Tuning a nanobody against FliT

Target, the flagellar protein FliT from Sedimenticola: MIEQILDLSQAMLSLAQDGEWEQVGALQQKRQQLVTESFPLDVDHMNHAETASQIQSILYLDKQLLHLASVQQKEISAALGKLNHGRQATKAYHTNARS

Starting nanobody: QVQLVESGGGLVQPGGSLRLSCAASGSDISKNTNGWYRQAPGKQRELVAHILSSDITVYADSVKGRFTISRDNAKNTVYLQMNSLKPEDTAVYYCNEISHIPIGPGGPGYERYISWGQGTQVTVSS

This is the structural model for those sequences.
Amino acid sequence: MIEQILDLSQAMLSLAQDGEWEQVGALQQKRQQLVTESFPLDVDHMNHAETASQIQSILYLDKQLLHLASVQQKEISAALGKLNHGRQATKAYHTNARS
Amino acid sequence: QVQLVESGGGLVQPGGSLRLSCAASGSDISKNTNGWYRQAPGKQRELVAHILSSDITVYADSVKGRFTISRDNAKNTVYLQMNSLKPEDTAVYYCNEISHIPIGPGGPGYERYISWGQGTQVTVSS
Repeated sequence: MIEQILDLSQAMLSLAQDGEWEQVGALQQKRQQLVTESFPLDVDHMNHAETASQIQSILYLDKQLLHLASVQQKEISAALGKLNHGRQATKAYHTNARS
Repeated sequence: QVQLVESGGGLVQPGGSLRLSCAASGSDISKNTNGWYRQAPGKQRELVAHILSSDITVYADSVKGRFTISRDNAKNTVYLQMNSLKPEDTAVYYCNEISHIPIGPGGPGYERYISWGQGTQVTVSS
């Protein structure tokens, strides 16, 4: 059901906002299963306006979730970049001296 | 206006069981996500379990198979059945309620509101 997918998407965003990324992953597995079971939609037996609104909300929540995941990845990459700063400067210096 | 009152905590021996209750007022638990969190001394508050409005449940790995979250919509109450308790389960247990409210008419955006209870102590010690 699309309603259950929306419910999971809201829970996933809430968990991500709290830094509970392991549990986000667990819920994504459940959500993926529901998506597989729910599509293609039965267009002859659905409330089109309600379903469209629910799908829009799911897509919006996914965008916010991907943004939070991107921010978390940038923080890790920035920490790794600081460790590599001396290595990259040394490597660039040696490369330039050879040219 | 949402109020959550935890009860059922106490002292129990390892291997024992407790059932926590979270009575809600000012909200309809059937329409929200409810959860249990815990905080041990010197540690950050951590998720124990959620129950979504769709009755889908989420558990922390440390409690899977031992704890069960449930709710009684007629009593507007959420429960946490804790079995096979271990000393590391010792903590203050908090219930919460998470509501998602549309930001604007017709828009897809939601705002998250969280209400917390005051907590109930669970101590697992011989």

The site is a helical surface of FliT, running from Glu3 to Lys30 and taking in Gln56, Ser57, Tyr60 and Leu61. The nanobody meets it mainly through its CDR2 and CDR3 loops. Numbering is sequential along each chain, without an antibody scheme. Every structure and outcome here is a model's prediction, untested at the bench. Each round makes substitutions in the incumbent, the best design so far, and is judged against it.

1. Q: The binder's Val58, in CDR2, rests on the target's Gln23 and Leu27. In CDR3, Tyr110 grazes FliT's Gln10, Ser57 and Tyr60, while Arg112 hydrogen-bonds to its Ser14 and Gln17 and forms a salt bridge with Asp18. True or false: V58L+Y110H+R112L would cost predicted binding. A: True, and no reliable pose emerges. Leucine cannot supply arginine's polar contacts, a plausible cause, though not one isolated here.

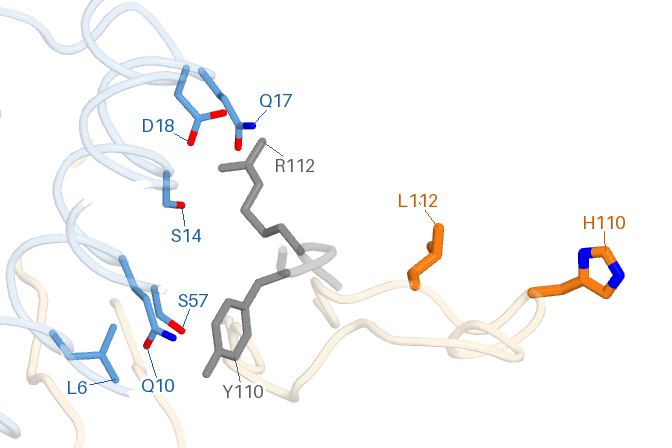
R112L and Y110H, overlaid on the incumbent's pose near the target's Gln10, Ser14, Gln17 and Asp18, with old side chains gray, new ones orange and target residues blue. The close-ups each come from a single predicted structure, whose polar contacts are dashed; the text counts only contacts that most of the models share.

2. Q: Gly109 in CDR3 just brushes the target's Tyr60. G109A: keep or toss, by predicted binding? A: Either; it is about unchanged, so the incumbent stays. The new methyl group packs against Tyr60, and the binder's Ile56 picks up the target's Lys30, but these additions apparently count for little.

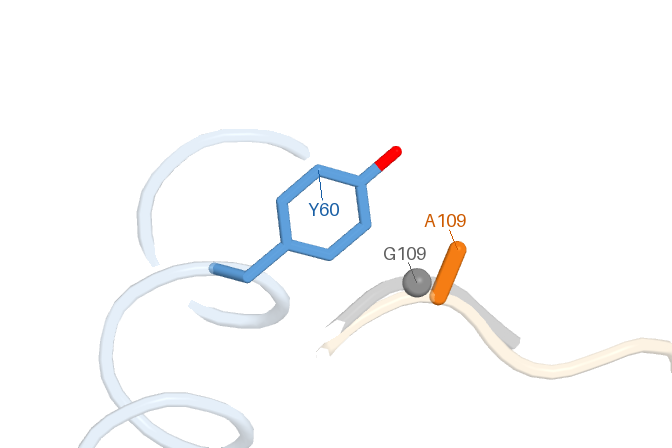
G109A beside the target's Tyr60.

3. Q: Ser53 in CDR2 hydrogen-bonds to the target's Asp7 through backbone and side chain. Is S53W a predicted improvement in binding? A: Yes, and it becomes the incumbent. Tryptophan preserves hydrogen bonding to Asp7, extends it to FliT's Gln10, and packs against Glu3, Leu6 and Asp7. Its broad ring probably helps by covering more of the helix while still offering a hydrogen-bond donor.

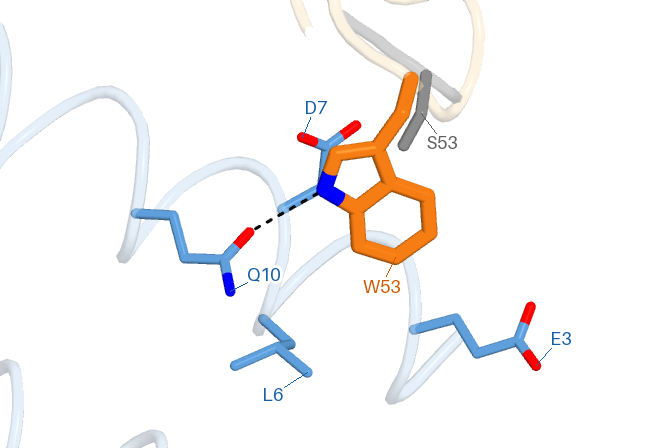
S53W with the target's Glu3, Leu6, Asp7 and Gln10.

4. Q: The binder's Trp53 spans the target's Glu3, Leu6, Asp7 and Gln10, and its Arg112 holds Ser14, Gln17 and Asp18. True or false: W53Y+R112Y would weaken modelled binding. A: True, by a wide margin, with no dependable pose. Tyrosine is smaller than tryptophan and lacks arginine's charge, so either change could be responsible.

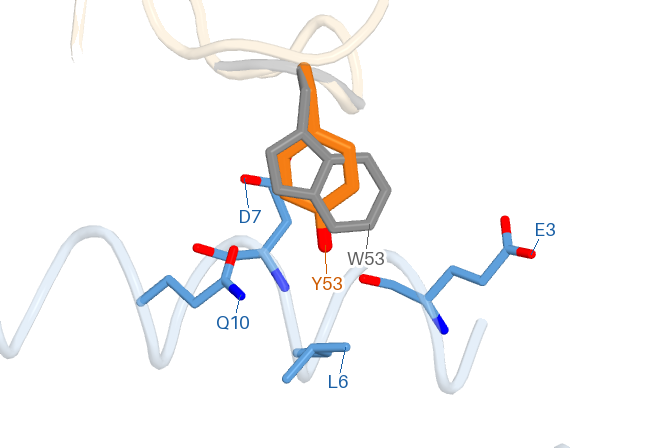
W53Y on the incumbent's pose, with the target's Glu3, Leu6, Asp7 and Gln10.

5. Q: Leu52 in CDR2 sits against the target's Asp7, Leu8 and Ala11. In CDR3, Pro108 leans on FliT's Tyr60, and Tyr110 now on its Leu61. L52F+P108S+Y110F: keep or toss? A: Toss; predicted binding falls sharply and the pose becomes uncertain. Phe52 may crowd the helix, or losing proline may loosen the loop, but the effects cannot be separated.

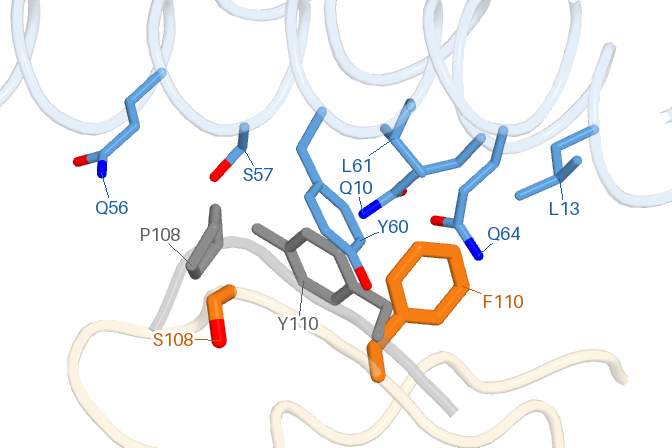
Y110F and P108S on the incumbent's pose, near the target's Gln10, Tyr60 and Leu61.

6. Q: The binder's Arg112 lies along the target's Ser14 and Gln17, hydrogen-bonding to them and pairing with Asp18. Does R112H improve on the incumbent's predicted binding? A: No, it is a big step backward, leaving no trustworthy pose. This time the arginine's loss is isolated. Histidine is shorter and mostly uncharged at neutral pH, so it probably cannot sustain the salt bridge or the surrounding hydrogen bonds.

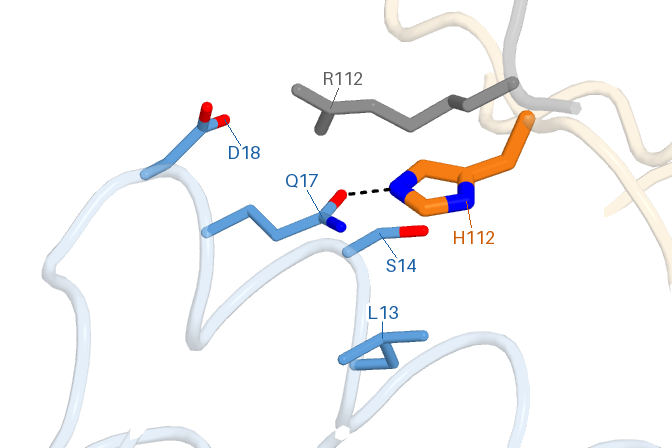
R112H with the target's Leu13, Ser14, Gln17 and Asp18.

7. Q: The binder's Val58 packs against the target's Leu27. True or false: V58I would cost some predicted binding. A: False; binding is retained at about the same level, and the incumbent stands. Isoleucine meets the same leucine, which suggests that either branched, greasy side chain serves.

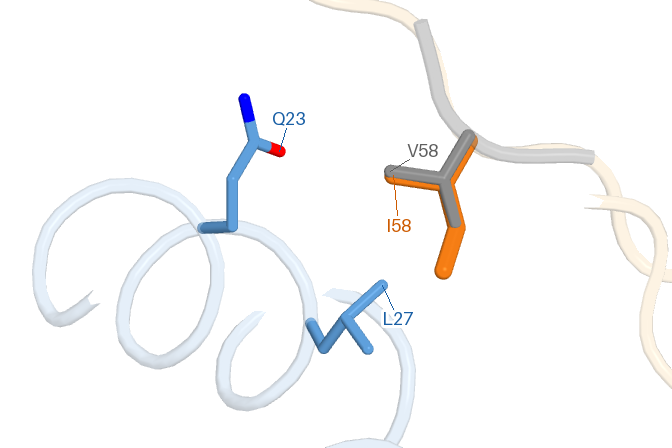
V58I near the target's Gln23 and Leu27.

8. Q: Ser54 in CDR2 hydrogen-bonds to the target's Asp7 and touches Gln4. The binder's Tyr110 rests on FliT's Leu61, and Arg112 engages its Ser14, Gln17 and Asp18. S54T+Y110G+R112H: keep or toss? A: Toss; computed binding is far worse, without a settled pose. R112H did as much alone in round 6, so we learn little about the other two substitutions.

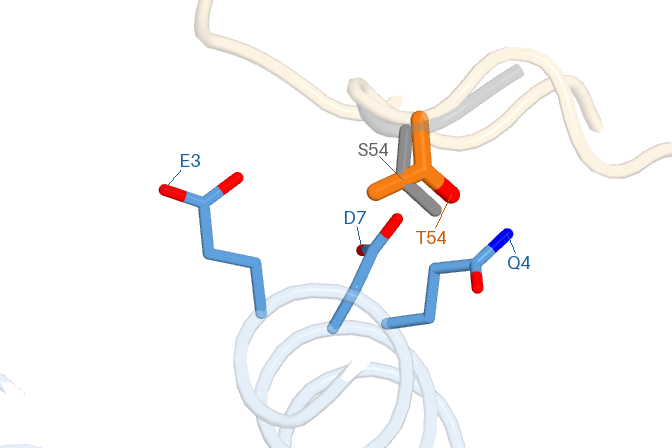
S54T on the incumbent's pose, beside the target's Glu3, Gln4 and Asp7.

9. Q: In CDR3, His100 packs against the target's Gln10, and Tyr110 against its Leu61. Is H100W+Y110Q a modelled improvement in binding? A: Yes, and both substitutions carry forward. Trp100 retains Gln10 and spreads over FliT's Leu13, Ser14 and Leu61. Gln110 hydrogen-bonds to the target's Gln10 and packs against Tyr60 and Leu61. A large ring covering leucines, with a polar partner alongside, plausibly suits this mixed surface, although neither substitution can claim the credit alone.

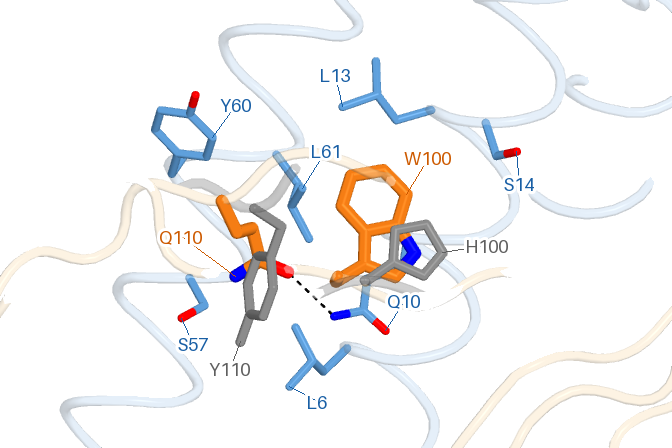
Y110Q and H100W among the target's Gln10, Leu13, Ser14, Tyr60 and Leu61.

10. Q: In CDR2, His50 packs against the target's Leu15, Asp55 has no lasting contact, and Val58 meets FliT's Leu27. True or false: H50S+D55G+V58I would reduce predicted binding. A: False; it gains binding, and this is the new incumbent. Ser50 gives up Leu15, Gly55 skims the target's Asp7, and Ile58 stays on Leu27. These contacts do not explain the gain. Removing a negative charge near Asp7 might help, as might glycine's flexibility, while V58I alone made little difference earlier.

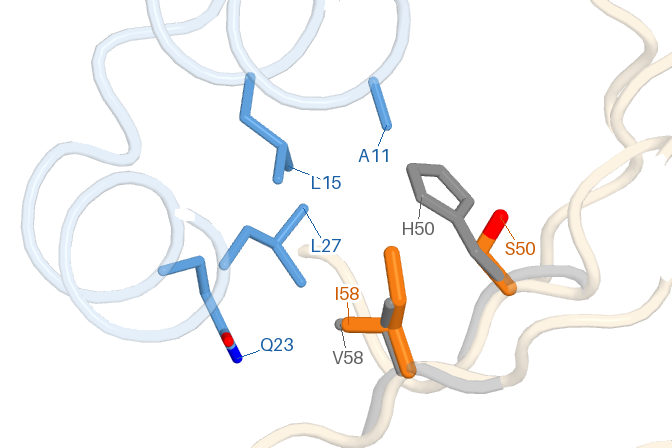
V58I and H50S near the target's Ala11, Leu15, Gln23 and Leu27.

11. Q: The binder's Gln110 now hydrogen-bonds to the target's Gln10 and Ser57 and packs against Tyr60 and Leu61. Q110N: keep or toss? A: Toss; predicted binding drops steeply. Asn110 touches FliT's Leu13 and Tyr60, but the hydrogen bonds are gone. The binder's Trp100 trades the target's Leu61 for Ser14, Pro108 leaves the target's Gln56, and Arg112 stops packing against Gln17. Asparagine has the same amide on a chain one carbon shorter, so lost reach seems to unsettle the whole loop.

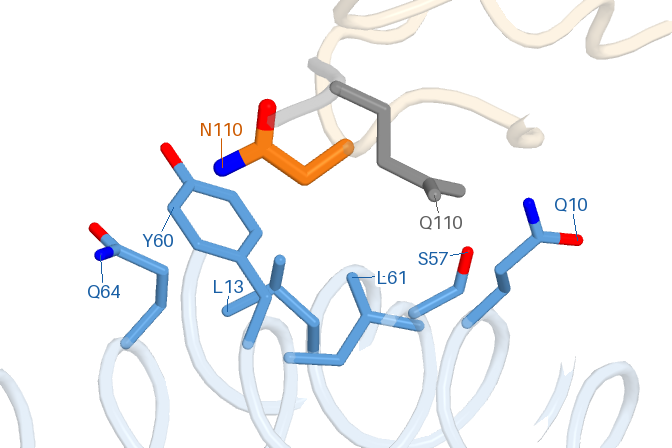
Q110N with the target's Gln10, Leu13, Ser57, Tyr60 and Leu61.

12. Q: Tyr59 in CDR2 grazes the target's Gln23. The binder's Trp100 covers FliT's Gln10, Leu13 and Leu61, and Arg112 grips its Ser14, Gln17 and Asp18. Does Y59V+W100V+R112N beat the incumbent on predicted binding? A: No, it falls far behind, with no credible pose. All three side chains shrink, and losing the broad ring or the salt bridge could each account for it.

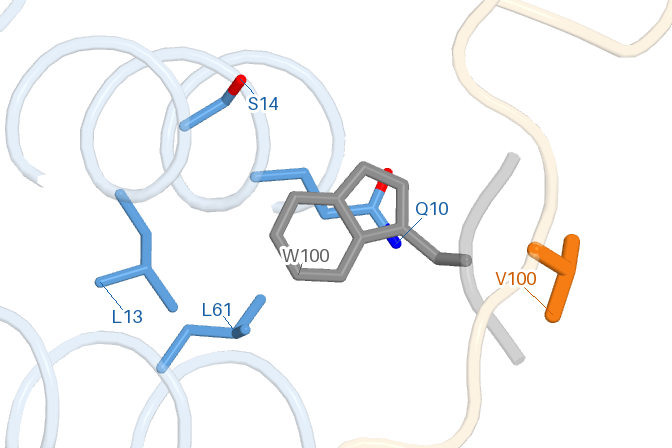
W100V on the incumbent's pose, facing the target's Gln10, Leu13, Ser14 and Leu61.

13. Q: The binder's Ser54 hydrogen-bonds to the target's Asp7, Pro108 rests on FliT's Gln56 and Tyr60, and Gln110 bridges its Gln10 and Ser57. True or false: S54N+P108L+Q110N would cost modelled binding. A: True; much is lost, and the pose is unresolved. Q110N was very costly by itself, so the other two cannot be judged.

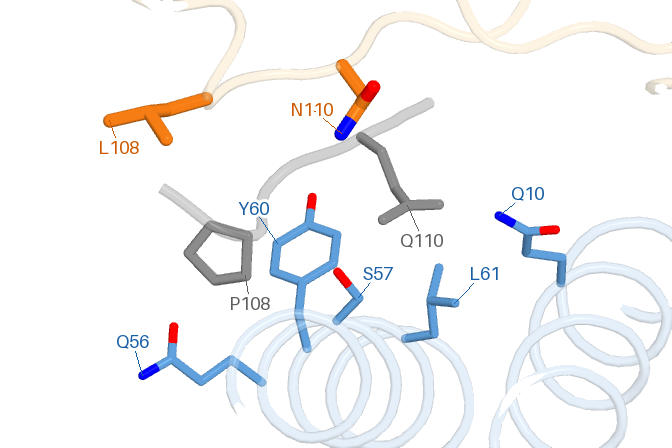
Q110N and P108L on the incumbent's pose, near the target's Gln10, Gln56, Ser57 and Tyr60.

14. Q: The binder's Leu52 packs against the target's Asp7 and Ala11. L52D: keep or toss? A: Toss; expected binding is much poorer, and the model finds no convincing placement. The substitution swaps a nonpolar contact for a negative charge next to Asp7, likely adding repulsion and the cost of burying a carboxylate.

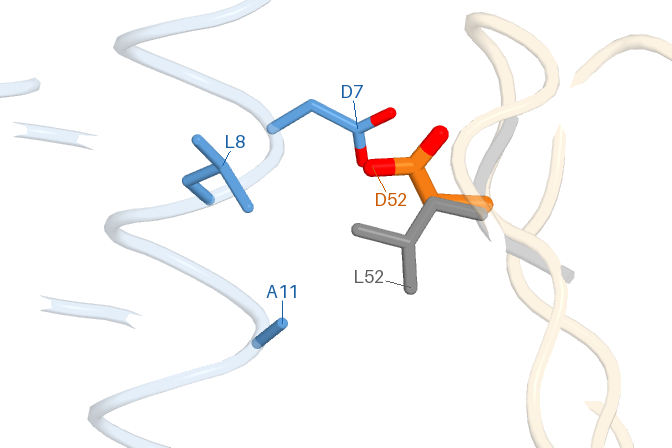
L52D on the incumbent's pose, beside the target's Asp7, Leu8 and Ala11.

15. Q: The binder's Trp100 lies across the target's Gln10, Leu13 and Leu61. Is W100P a predicted improvement in binding? A: No, it is a large setback with no reliable pose. Proline offers little surface to cover the leucines and restricts the backbone, and either could matter, since the smaller histidine did support a pose here earlier.

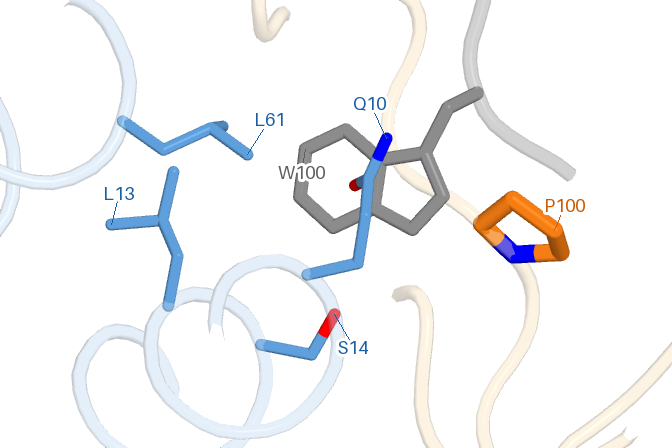
W100P with the target's Gln10, Leu13, Ser14 and Leu61.

16. Q: In CDR2, Leu52 meets the target's Asp7 and Ala11, and Ile56 its Gln4 and Leu8. The binder's Arg112 holds FliT's Ser14, Gln17 and Asp18. True or false: L52I+I56D+R112Q would lower predicted binding. A: True, drastically, and the pose is in doubt. Glutamine can hydrogen-bond but cannot form the salt bridge, and aspartate is a poor partner for Leu8. How the blame divides is unknown.

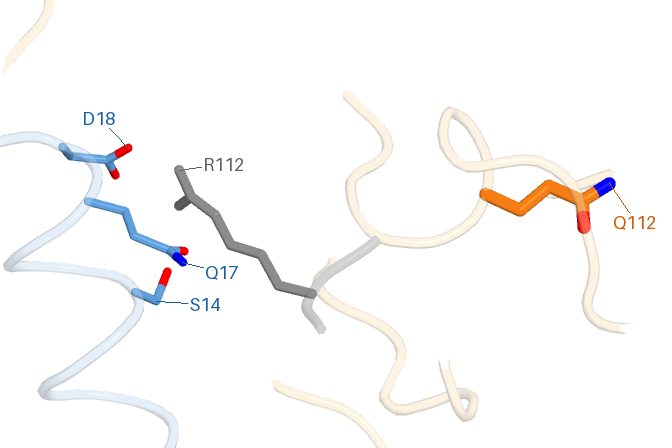
R112Q on the incumbent's pose, near the target's Ser14, Gln17 and Asp18.

17. Q: The binder's Tyr59 only brushes the target's Gln23, and Ile98 in CDR3 only brushes its Ser14. Y59V+I98G: keep or toss? A: Toss; predicted binding is far weaker, with no firm pose. Such faint contacts do not explain the loss. One or both residues may instead support the nanobody's own structure.

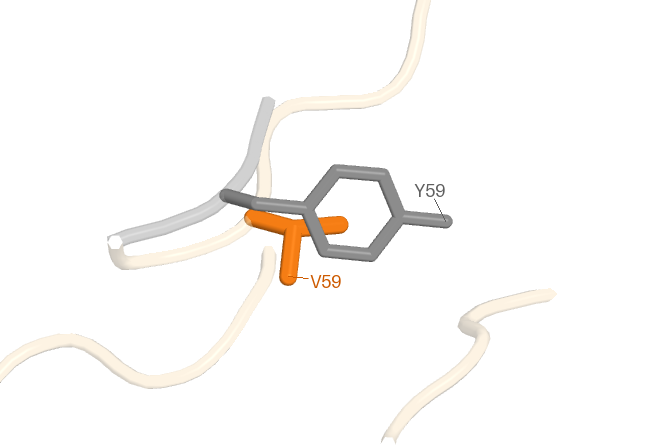
Y59V, with no target residue close enough to draw.

18. Q: The binder's Ser54 hydrogen-bonds to the target's Asp7, Gln110 to its Gln10 and Ser57, and Arg112 to its Ser14 and Gln17 while pairing with Asp18. Does S54K+Q110Y+R112S improve computed binding? A: No, it is a long step backward, and no dependable pose appears. Lysine could in principle pair with Asp7, but disturbing three polar anchors together probably outweighs any such benefit.

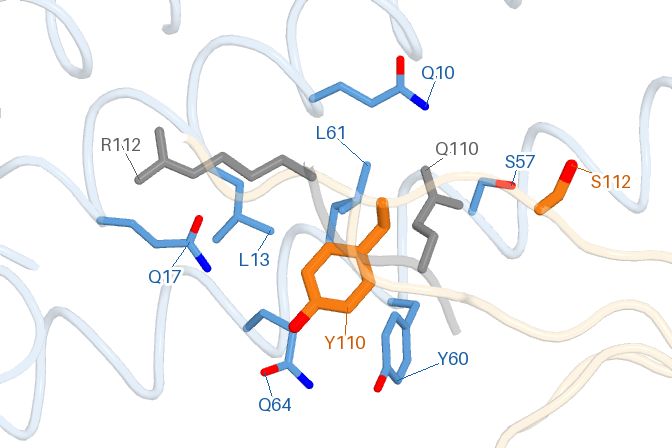
Q110Y and R112S near the target's Gln10, Gln17, Ser57, Tyr60 and Leu61.

The best design overall comes from round 10 and carries H50S+S53W+D55G+V58I+H100W+Y110Q. It is predicted to bind far better than the starting nanobody, with a confidently modelled interface.

Final nanobody: QVQLVESGGGLVQPGGSLRLSCAASGSDISKNTNGWYRQAPGKQRELVASILWSGITIYADSVKGRFTISRDNAKNTVYLQMNSLKPEDTAVYYCNEISWIPIGPGGPGQERYISWGQGTQVTVSS

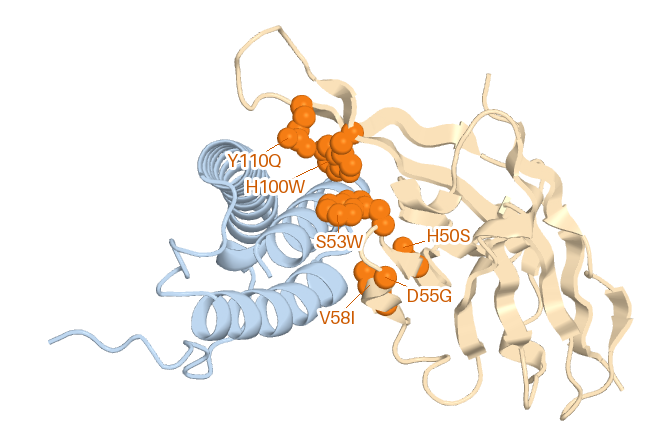
The final complex, with FliT pale blue, the nanobody pale orange and side chains that differ from the start as orange spheres.

So what does FliT want? In CDR2, the predictions favor a cluster built around the target's Asp7: nonpolar leucine at binder position 52, tryptophan at 53 for both packing and hydrogen bonding, and serine at 54, though that serine was never varied alone. The binder's Ile56 covers the target's Leu8, and either valine or isoleucine at 58 suits its Leu27.

In CDR3, they favor tryptophan at 100 over the target's Leu13 and Leu61, together with glutamine at 110, long enough to reach FliT's Gln10 and Ser57. The binder's Pro108 rests on the target's Tyr60. Arginine at 112 supplies the length and charge to engage FliT's Ser14, Gln17 and Asp18, and every variant lacking it is predicted to bind worse.

The clearest things to avoid, according to the models, are a negative charge at 52, proline at 100, shortening Gln110 to asparagine and replacing Arg112. Trimming Tyr59 and Ile98 together also fares badly, so a residue that hardly meets the target is not necessarily free to change.